Client: A lone tryptophan sits on a helix at the binding site of my target, a DUF5133 domain-containing protein from Streptomyces.

The target sequence is: MLLPDKPQVAFLLERYRAWERLMLANPSNGTVRGRFEDTAYTLCVLMGRRSAREAALAAEHYLGTRKSPCTVSDPLG

My starting nanobody is: QWQLVESGGGLVQAGGSLRLSCTASGFTFSDYGMGWYRQTAGNEREWVAFIYRSGYTDYADSVKGRFTISRDNAKNTVYLQMNSLKPEDTAVYYCAAAVPYREYTSWGQGTPVTVSS

Predicted structure:
């Protein structure tokens, strides 16, 4: 299969986002940074992107979990 | 060609232990993260455990404290030590590499695990 497995993508994206939040809250923590870098590298490899930002966006699009920015007609949920 | 071969599955009583192995060939094993996944009939495959190229490990909440993933890069092998097994751990277990999406997926054939009560 030439496409990534969706459960694999979903897990890696979730872990990347979790460590990203911890990294932002703990920017000088070397362990948190290392864990973030692990998840970022792995997601980049899986999605075939050069940056973690691009890889995460591609993963969200692939999973269908990112809403279109042009969807404006839902004022209350 | 990229190949993964799982082994170590079988029938075990609840509370017992099994050790699964997954041997890789056809790619630079040490460059990639490796994961274990499991699937029960009628359900999507679910992630169980992951080990990054650095050796850092992640676990699904349902297996934390009972399962341990490890790797031996010299043997191109990833392991899943499963302790305190429960009937709900019954599934076919698959290993996979987190590899670039433009290459063949490296799913193995799976190894069935049955935990009897």
């Amino acid at each position: 299969m030439l496409l990534p497995d969706k459960p694999q993508v979903a897990f890696l994206l979730e872990r990347y986002r979790a460590w990203e939040r911890l990294m932002l809250a703990n920017p000088s923590n070397g362990t948190v940074r290392g864990r973030f870098e692990d998840t970022a590298y792995t997601l980049c490899v899986l999605m075939g992107r050069r940056s973690a930002r691009e890889a995460a966006l591609a993963a969200e699009h692939y999973l269908g979990t990112r809403k279109s920015p042009c969807t404006v007609s839902d004022p209350l949920g | 060609q990229w190949q993964l071969v799982e082994s170590g599955g079988g029938l075990v009583q609840a509370g017992g232990s099994l050790r699964l192995s997954c041997t890789a060939s056809g790619f630079t094993f040490s460059d990639y993260g490796m994961g274990w996944y499991r699937q029960t009939a009628g359900n999507e495959r679910e992630w169980v455990a992951f080990i990054y190229r650095s050796g850092y490990t992640d676990y699904a909440d349902s297996v934390k404290g009972r399962f341990t993933i490890s790797r031996d890069n010299a043997k191109n092998t990833v392991y899943l030590q499963m302790n305190s097994l429960k009937p709900e751990d019954t599934a076919v277990y698959y290993c996979a590499a987190a590899v670039p999406y433009r290459e063949y997926t490296s799913w193995g054939q799976g190894t069935p695990v049955t935990v009897s009560s």

Numbering runs sequentially along each chain, without an antibody scheme. What are the comparisons based on?

Consultant: Every effect comes from comparing predicted interfaces, so structures and outcomes alike are computed, not measured. Each mutant is judged against the parent sequence, meaning the best design up to that point.

Client: The binder's Arg53, in CDR2, lies against target Tyr41 and hydrogen-bonds to it. If isoleucine in place of Arg53 were the only difference, would binding remain the same?

Consultant: No, it is predicted to decrease. The mutant has no dependable pose. Isoleucine may lack the reach and polar tip that suit Tyr41.

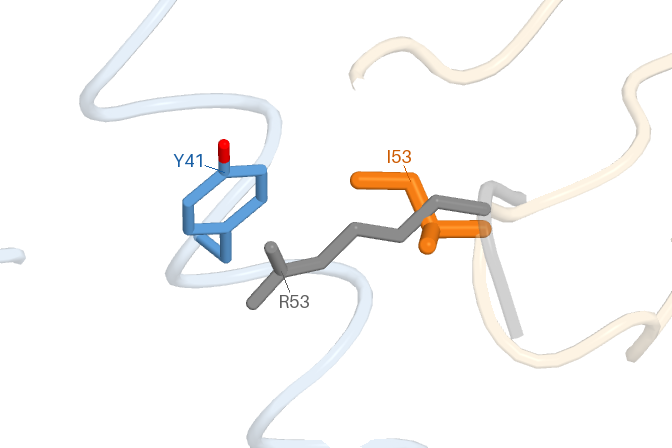
Isoleucine (orange) in place of Arg53 (gray), overlaid on the parent pose, with target Tyr41 (blue). Each close-up shows one of several predicted models, with close polar atoms joined by dashes; some don't hold up in repeat predictions, and the text doesn't count them.

Client: In CDR3, Tyr101 touches target Pro4 and makes a backbone-to-backbone hydrogen bond with target Leu46. Is isoleucine in place of Tyr101 a neutral change?

Consultant: No, it's predicted to be highly detrimental. The binder's placement becomes uncertain, perhaps because a side chain branched so near the backbone fits this loop poorly.

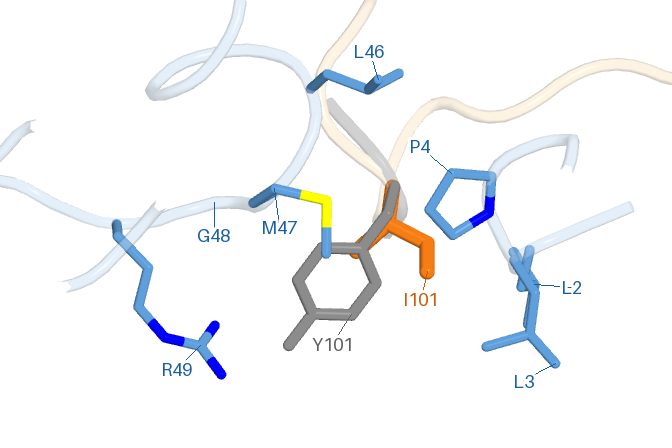
Isoleucine in place of Tyr101, overlaid on the parent pose near target Pro4 and Leu46.

Client: Thr57 in CDR2 has no consistent contact with the target. Does glutamate in place of Thr57 reduce affinity?

Consultant: No, modelled affinity seems to increase, and this mutant becomes the parent sequence. Glu57 makes no lasting contact either. Elsewhere, binder Arg45 gains a salt bridge with target Asp5, while binder Arg53 loses its hydrogen bond to Tyr41. Any benefit is probably indirect.

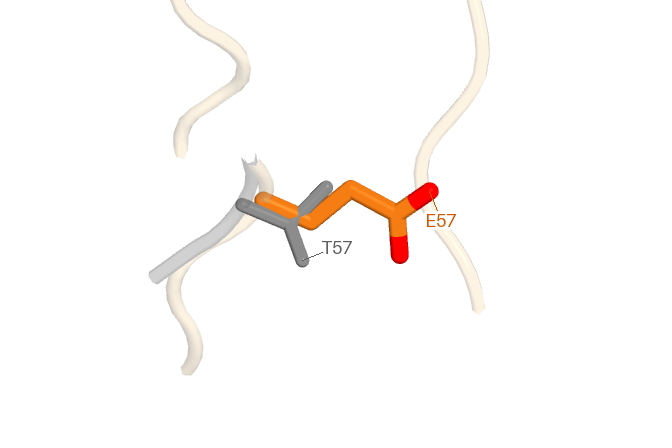
Glutamate in place of Thr57, with no target residue near enough to draw.

Client: Tyr52 in CDR2 rests on target Asp38, Thr39 and Thr42. Is arginine in place of Tyr52 an upgrade?

Consultant: No, it's a large predicted downgrade, with no reliable pose. Pairing with Asp38 might look attractive, but this helical surface probably suits a flat ring better than a flexible, charged chain.

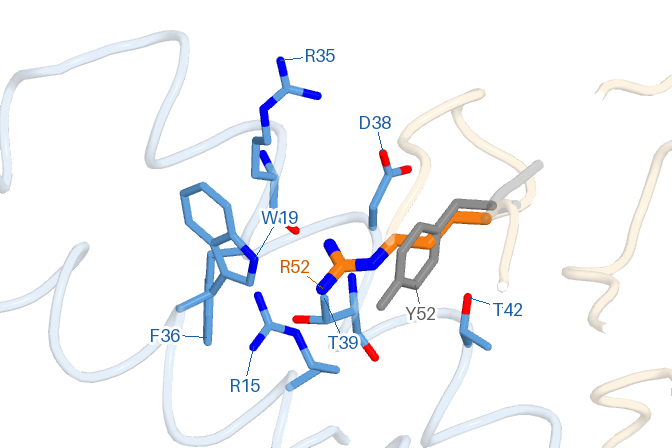
Arginine in place of Tyr52, overlaid on the parent pose near target Asp38, Thr39 and Thr42.

Client: Binder Tyr101 now touches target Pro4, Met47 and Gly48. Might leucine in place of Tyr101 be expected to bind more poorly?

Consultant: Yes, much poorer binding is expected, and no clear arrangement emerges. In this parent, at least, leucine seems unable to stand in for the broader ring.

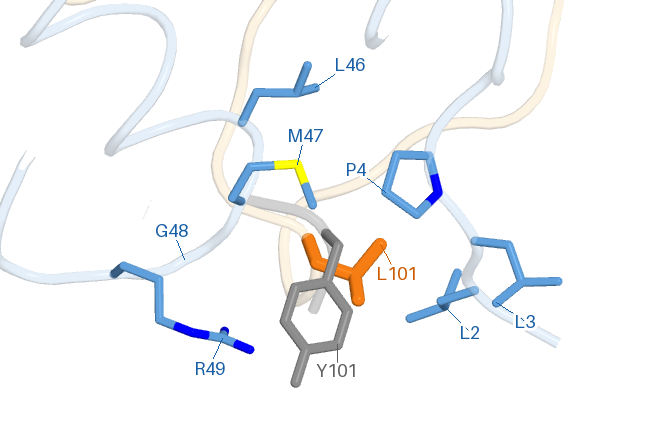
Leucine in place of Tyr101, overlaid on the parent pose near target Pro4, Met47 and Gly48.

Client: Ala98 in CDR3 only grazes target Gln8, Leu12, Thr42, Val45 and Leu46. Does valine in place of Ala98 make the binder stickier?

Consultant: Yes, stickier by prediction, so the replacement is kept. Val98 nestles against Leu12, Thr42 and Leu46, and its extra methyl groups likely fill a mostly hydrophobic gap. Binder Tyr56 also gains a hydrogen bond to target Trp19, although binder Arg45 loses its salt bridge and binder Phe50 its contact with Leu12.

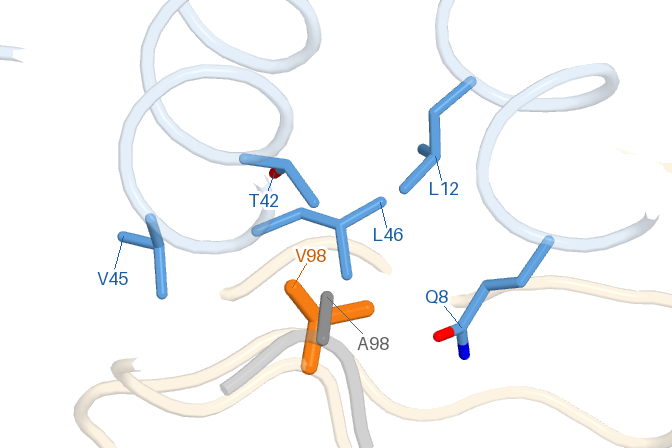
Valine in place of Ala98, among target Gln8, Leu12, Thr42, Val45 and Leu46.

Client: Tyr104 in CDR3 leans on target Leu2. With serine in place of Tyr104 as the only difference, would binding stay the same?

Consultant: No, computed binding falls sharply. The pose is unresolved. Losing the ring's contact with Leu2, or its support for the loop, may be costly in this sequence.

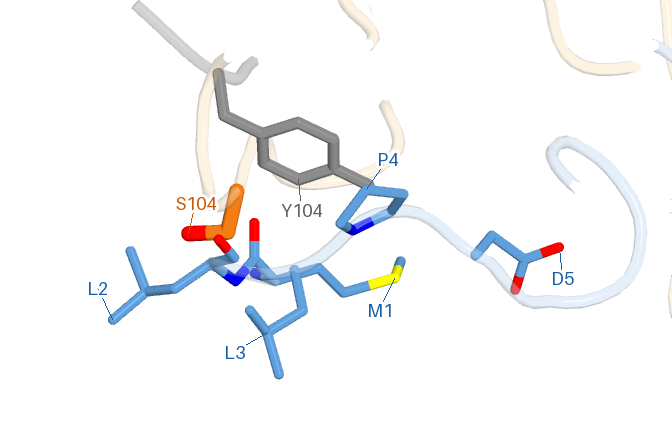
Serine in place of Tyr104, overlaid on the parent pose beside target Met1 through Asp5.

Client: Ser54 in CDR2 hydrogen-bonds to target Asp38. Is methionine in place of Ser54 neutral for binding?

Consultant: No, it's strongly detrimental in the prediction. Met54 touches Asp38 without the hydrogen bond, the binder shifts, and its Tyr56 loses the bond to target Trp19. A small hydroxyl probably suits that carboxylate better than a long nonpolar chain.

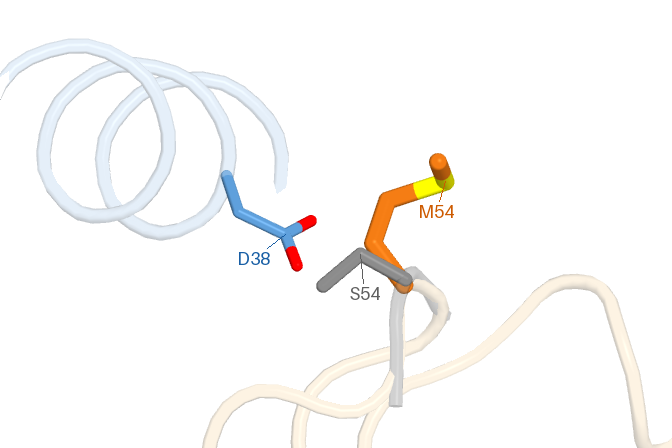
Methionine in place of Ser54, beside target Asp38.

Client: Back at the binder's contact with target Leu2, does glutamate in place of Tyr104 reduce affinity?

Consultant: Yes, predicted affinity seems to drop steeply. There is no trustworthy pose to inspect, though a charge beside a leucine is plausibly unfavorable.

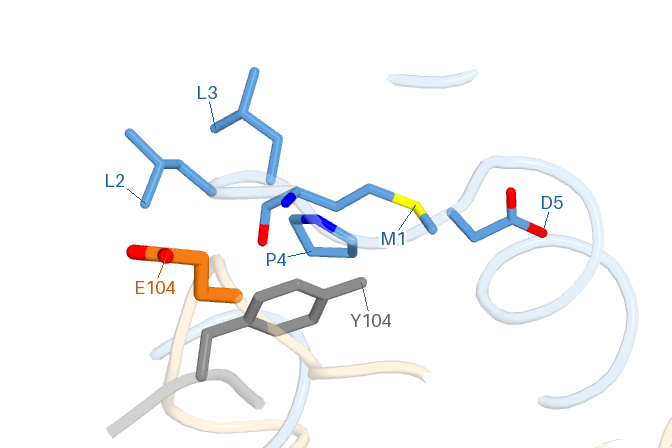
Glutamate in place of Tyr104, overlaid on the parent pose beside target Met1 through Asp5.

Client: Ala97 in CDR3 just brushes target Gln8. Is aspartate in place of Ala97 an upgrade?

Consultant: No, it's modelled as a major downgrade, without a settled binding mode. The spot may be too cramped or too shielded from water for a carboxylate.

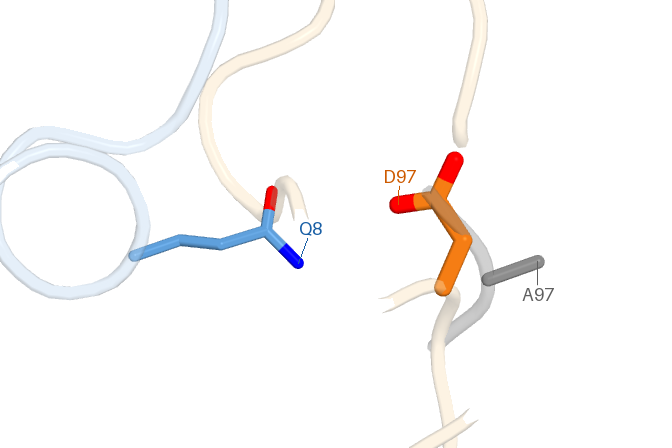
Aspartate in place of Ala97, overlaid on the parent pose near target Gln8.

Client: Asp58 in CDR2 forms a salt bridge with target Arg15, and binder Tyr101 now only skims target Leu2, Leu3 and Val45. Might a mutant with tryptophan in place of Asp58 and methionine in place of Tyr101 bind more poorly?

Consultant: Yes, far poorer binding is expected, and the binder cannot be placed with confidence. Losing the charge pair could matter, as could losing the tyrosine, but their effects cannot be separated.

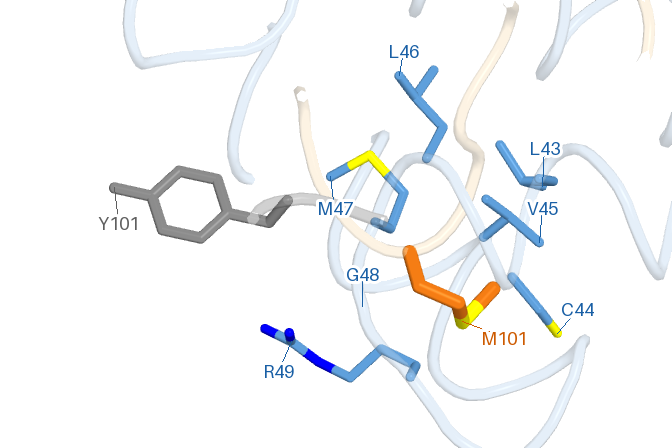
Methionine in place of Tyr101, overlaid on the parent pose near target Val45, Leu46 and Met47.

Client: Asp31 in CDR1 hardly reaches target Tyr41, and binder Tyr104 still meets target Leu2. Do leucine in place of Asp31 and serine in place of Tyr104 together make the binder stickier?

Consultant: Yes, it's predicted to be stickier, and both enter the parent sequence. Leu31 still only grazes Tyr41, and Ser104 has no regular contact. However, binder Tyr101 now packs against target Leu46 and regains their backbone hydrogen bond. Ser104 alone fares badly on the same parent, so Leu31 appears to help when Ser104 is present, though its own contacts don't explain why.

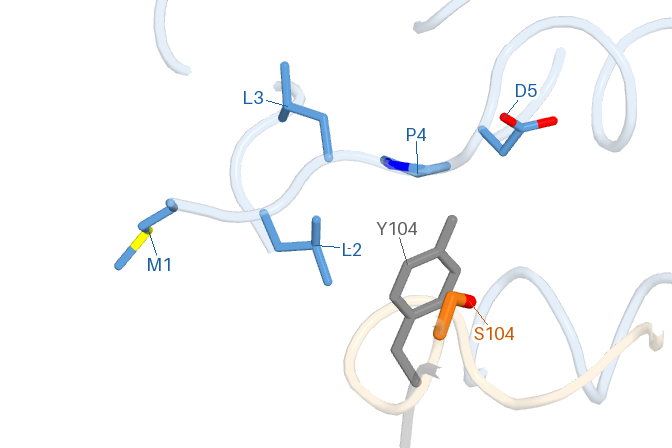
Serine in place of Tyr104, beside target Met1 through Asp5.

Client: Besides that backbone bond, binder Tyr101 now touches target Leu2, Leu3, Pro4 and Leu46, while its neighbor Arg102 has no persistent contact. With leucine in place of Tyr101 and serine in place of Arg102, would binding remain the same?

Consultant: Yes, predicted binding stays about the same, and the parent sequence is retained. Leu101 touches Leu3 and Pro4 without the backbone bond, and Ser102 holds no contact. The ring is evidently not always required. Either Ser102 or the changed parent could explain why leucine is tolerated here.

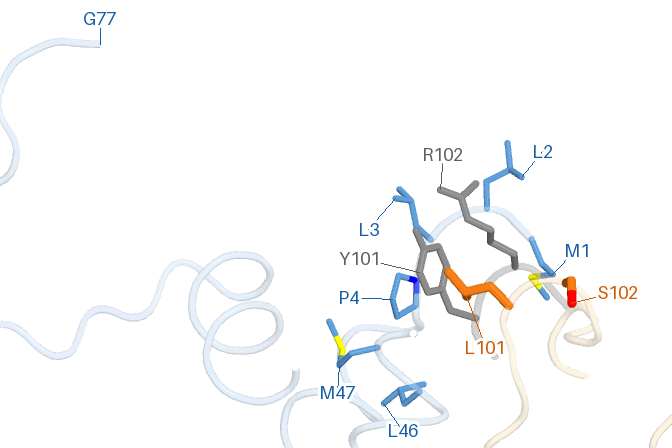
Leucine in place of Tyr101 and serine in place of Arg102, near target Leu2, Leu3, Pro4 and Leu46.

Client: Binder Arg102 has no steady partner on the target. Is leucine in place of Arg102 a neutral change?

Consultant: No, it's computed to be detrimental. Leu102 finds no partner either, but binder Tyr101 loses its packing with target Leu2 and Leu46, and its backbone bond. Binder Leu31 gains a backbone hydrogen bond to target Tyr41, and binder Val98 reaches target Val45, apparently without compensating. The replacement may alter how CDR3 sits.

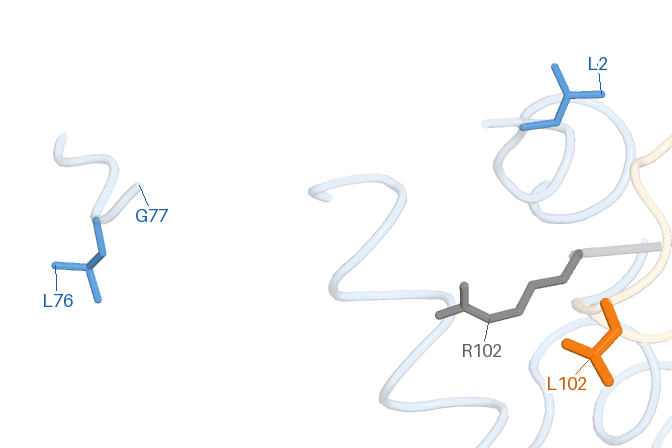
Leucine in place of Arg102, with target Leu2, Leu76 and Gly77.

Client: Binder Tyr52 still covers target Asp38, Thr39 and Thr42. Does glutamine in place of Tyr52 reduce affinity?

Consultant: Yes, modelled affinity seems to decrease greatly, and no convincing pose appears. An amide offers polarity but probably too little packing surface.

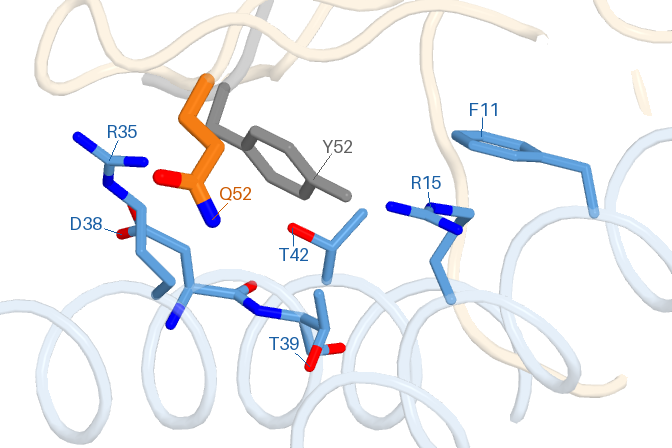
Glutamine in place of Tyr52, overlaid on the parent pose near target Asp38, Thr39 and Thr42.

Client: Against that same patch, is leucine in place of Tyr52 an upgrade?

Consultant: No, it's a steep predicted downgrade. The binder adopts a different pose, with Leu52 against target Ala10, Phe11 and Glu14. With arginine and glutamine also faring badly, this suggests that the original patch favors tyrosine's shape.

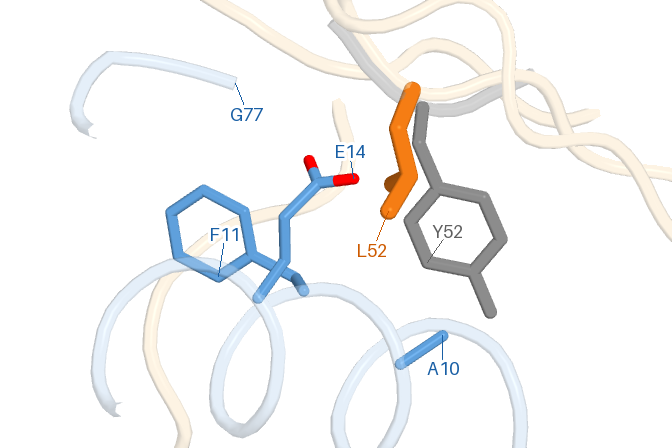
Leucine in place of Tyr52, with the parent overlaid on the new pose near target Ala10, Phe11 and Glu14.

Client: Which design ranks best overall?

Consultant: It has leucine in place of Asp31, glutamate in place of Thr57, valine in place of Ala98 and serine in place of Tyr104. It ranks far above the start, and its interface is predicted with moderate confidence.

Its sequence is: QWQLVESGGGLVQAGGSLRLSCTASGFTFSLYGMGWYRQTAGNEREWVAFIYRSGYEDYADSVKGRFTISRDNAKNTVYLQMNSLKPEDTAVYYCAAVVPYRESTSWGQGTPVTVSS

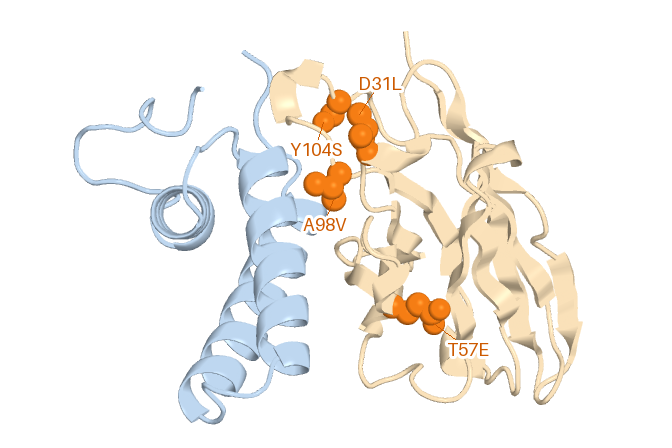
The whole final complex, with the target pale blue, the binder pale orange and side chains that differ from the start as orange spheres.

Client: What does this target want from a binder?

Consultant: In CDR2, the predictions favor tyrosine at 52 over target Asp38, Thr39 and Thr42, a small hydrogen-bond donor at 54 for Asp38, and arginine at 53 against Tyr41. Binder Tyr56 meets target Trp19 and Arg35, binder Asp58 pairs with target Arg15, and the binder's aromatic Tyr37, Trp47 and Phe50 gather around target Phe11, though no mutant tests these individually.

In CDR3, they favor a small uncharged residue at 97 and a compact hydrophobic one at 98, facing target Leu12, Thr42 and Leu46. Tyrosine is the safest choice at 101, spanning the target's N-terminal loop and Leu46. Glu57 and the combination of Leu31 with Ser104 are also favored in the binder, despite little direct contact.

The predictions argue against removing the ring at 52, adding nonpolar bulk at 54, and putting aspartate at 97 or leucine at 102. Replacements at 101 and 104 need judging in the full sequence, because the same side chain can fare very differently depending on what accompanies it.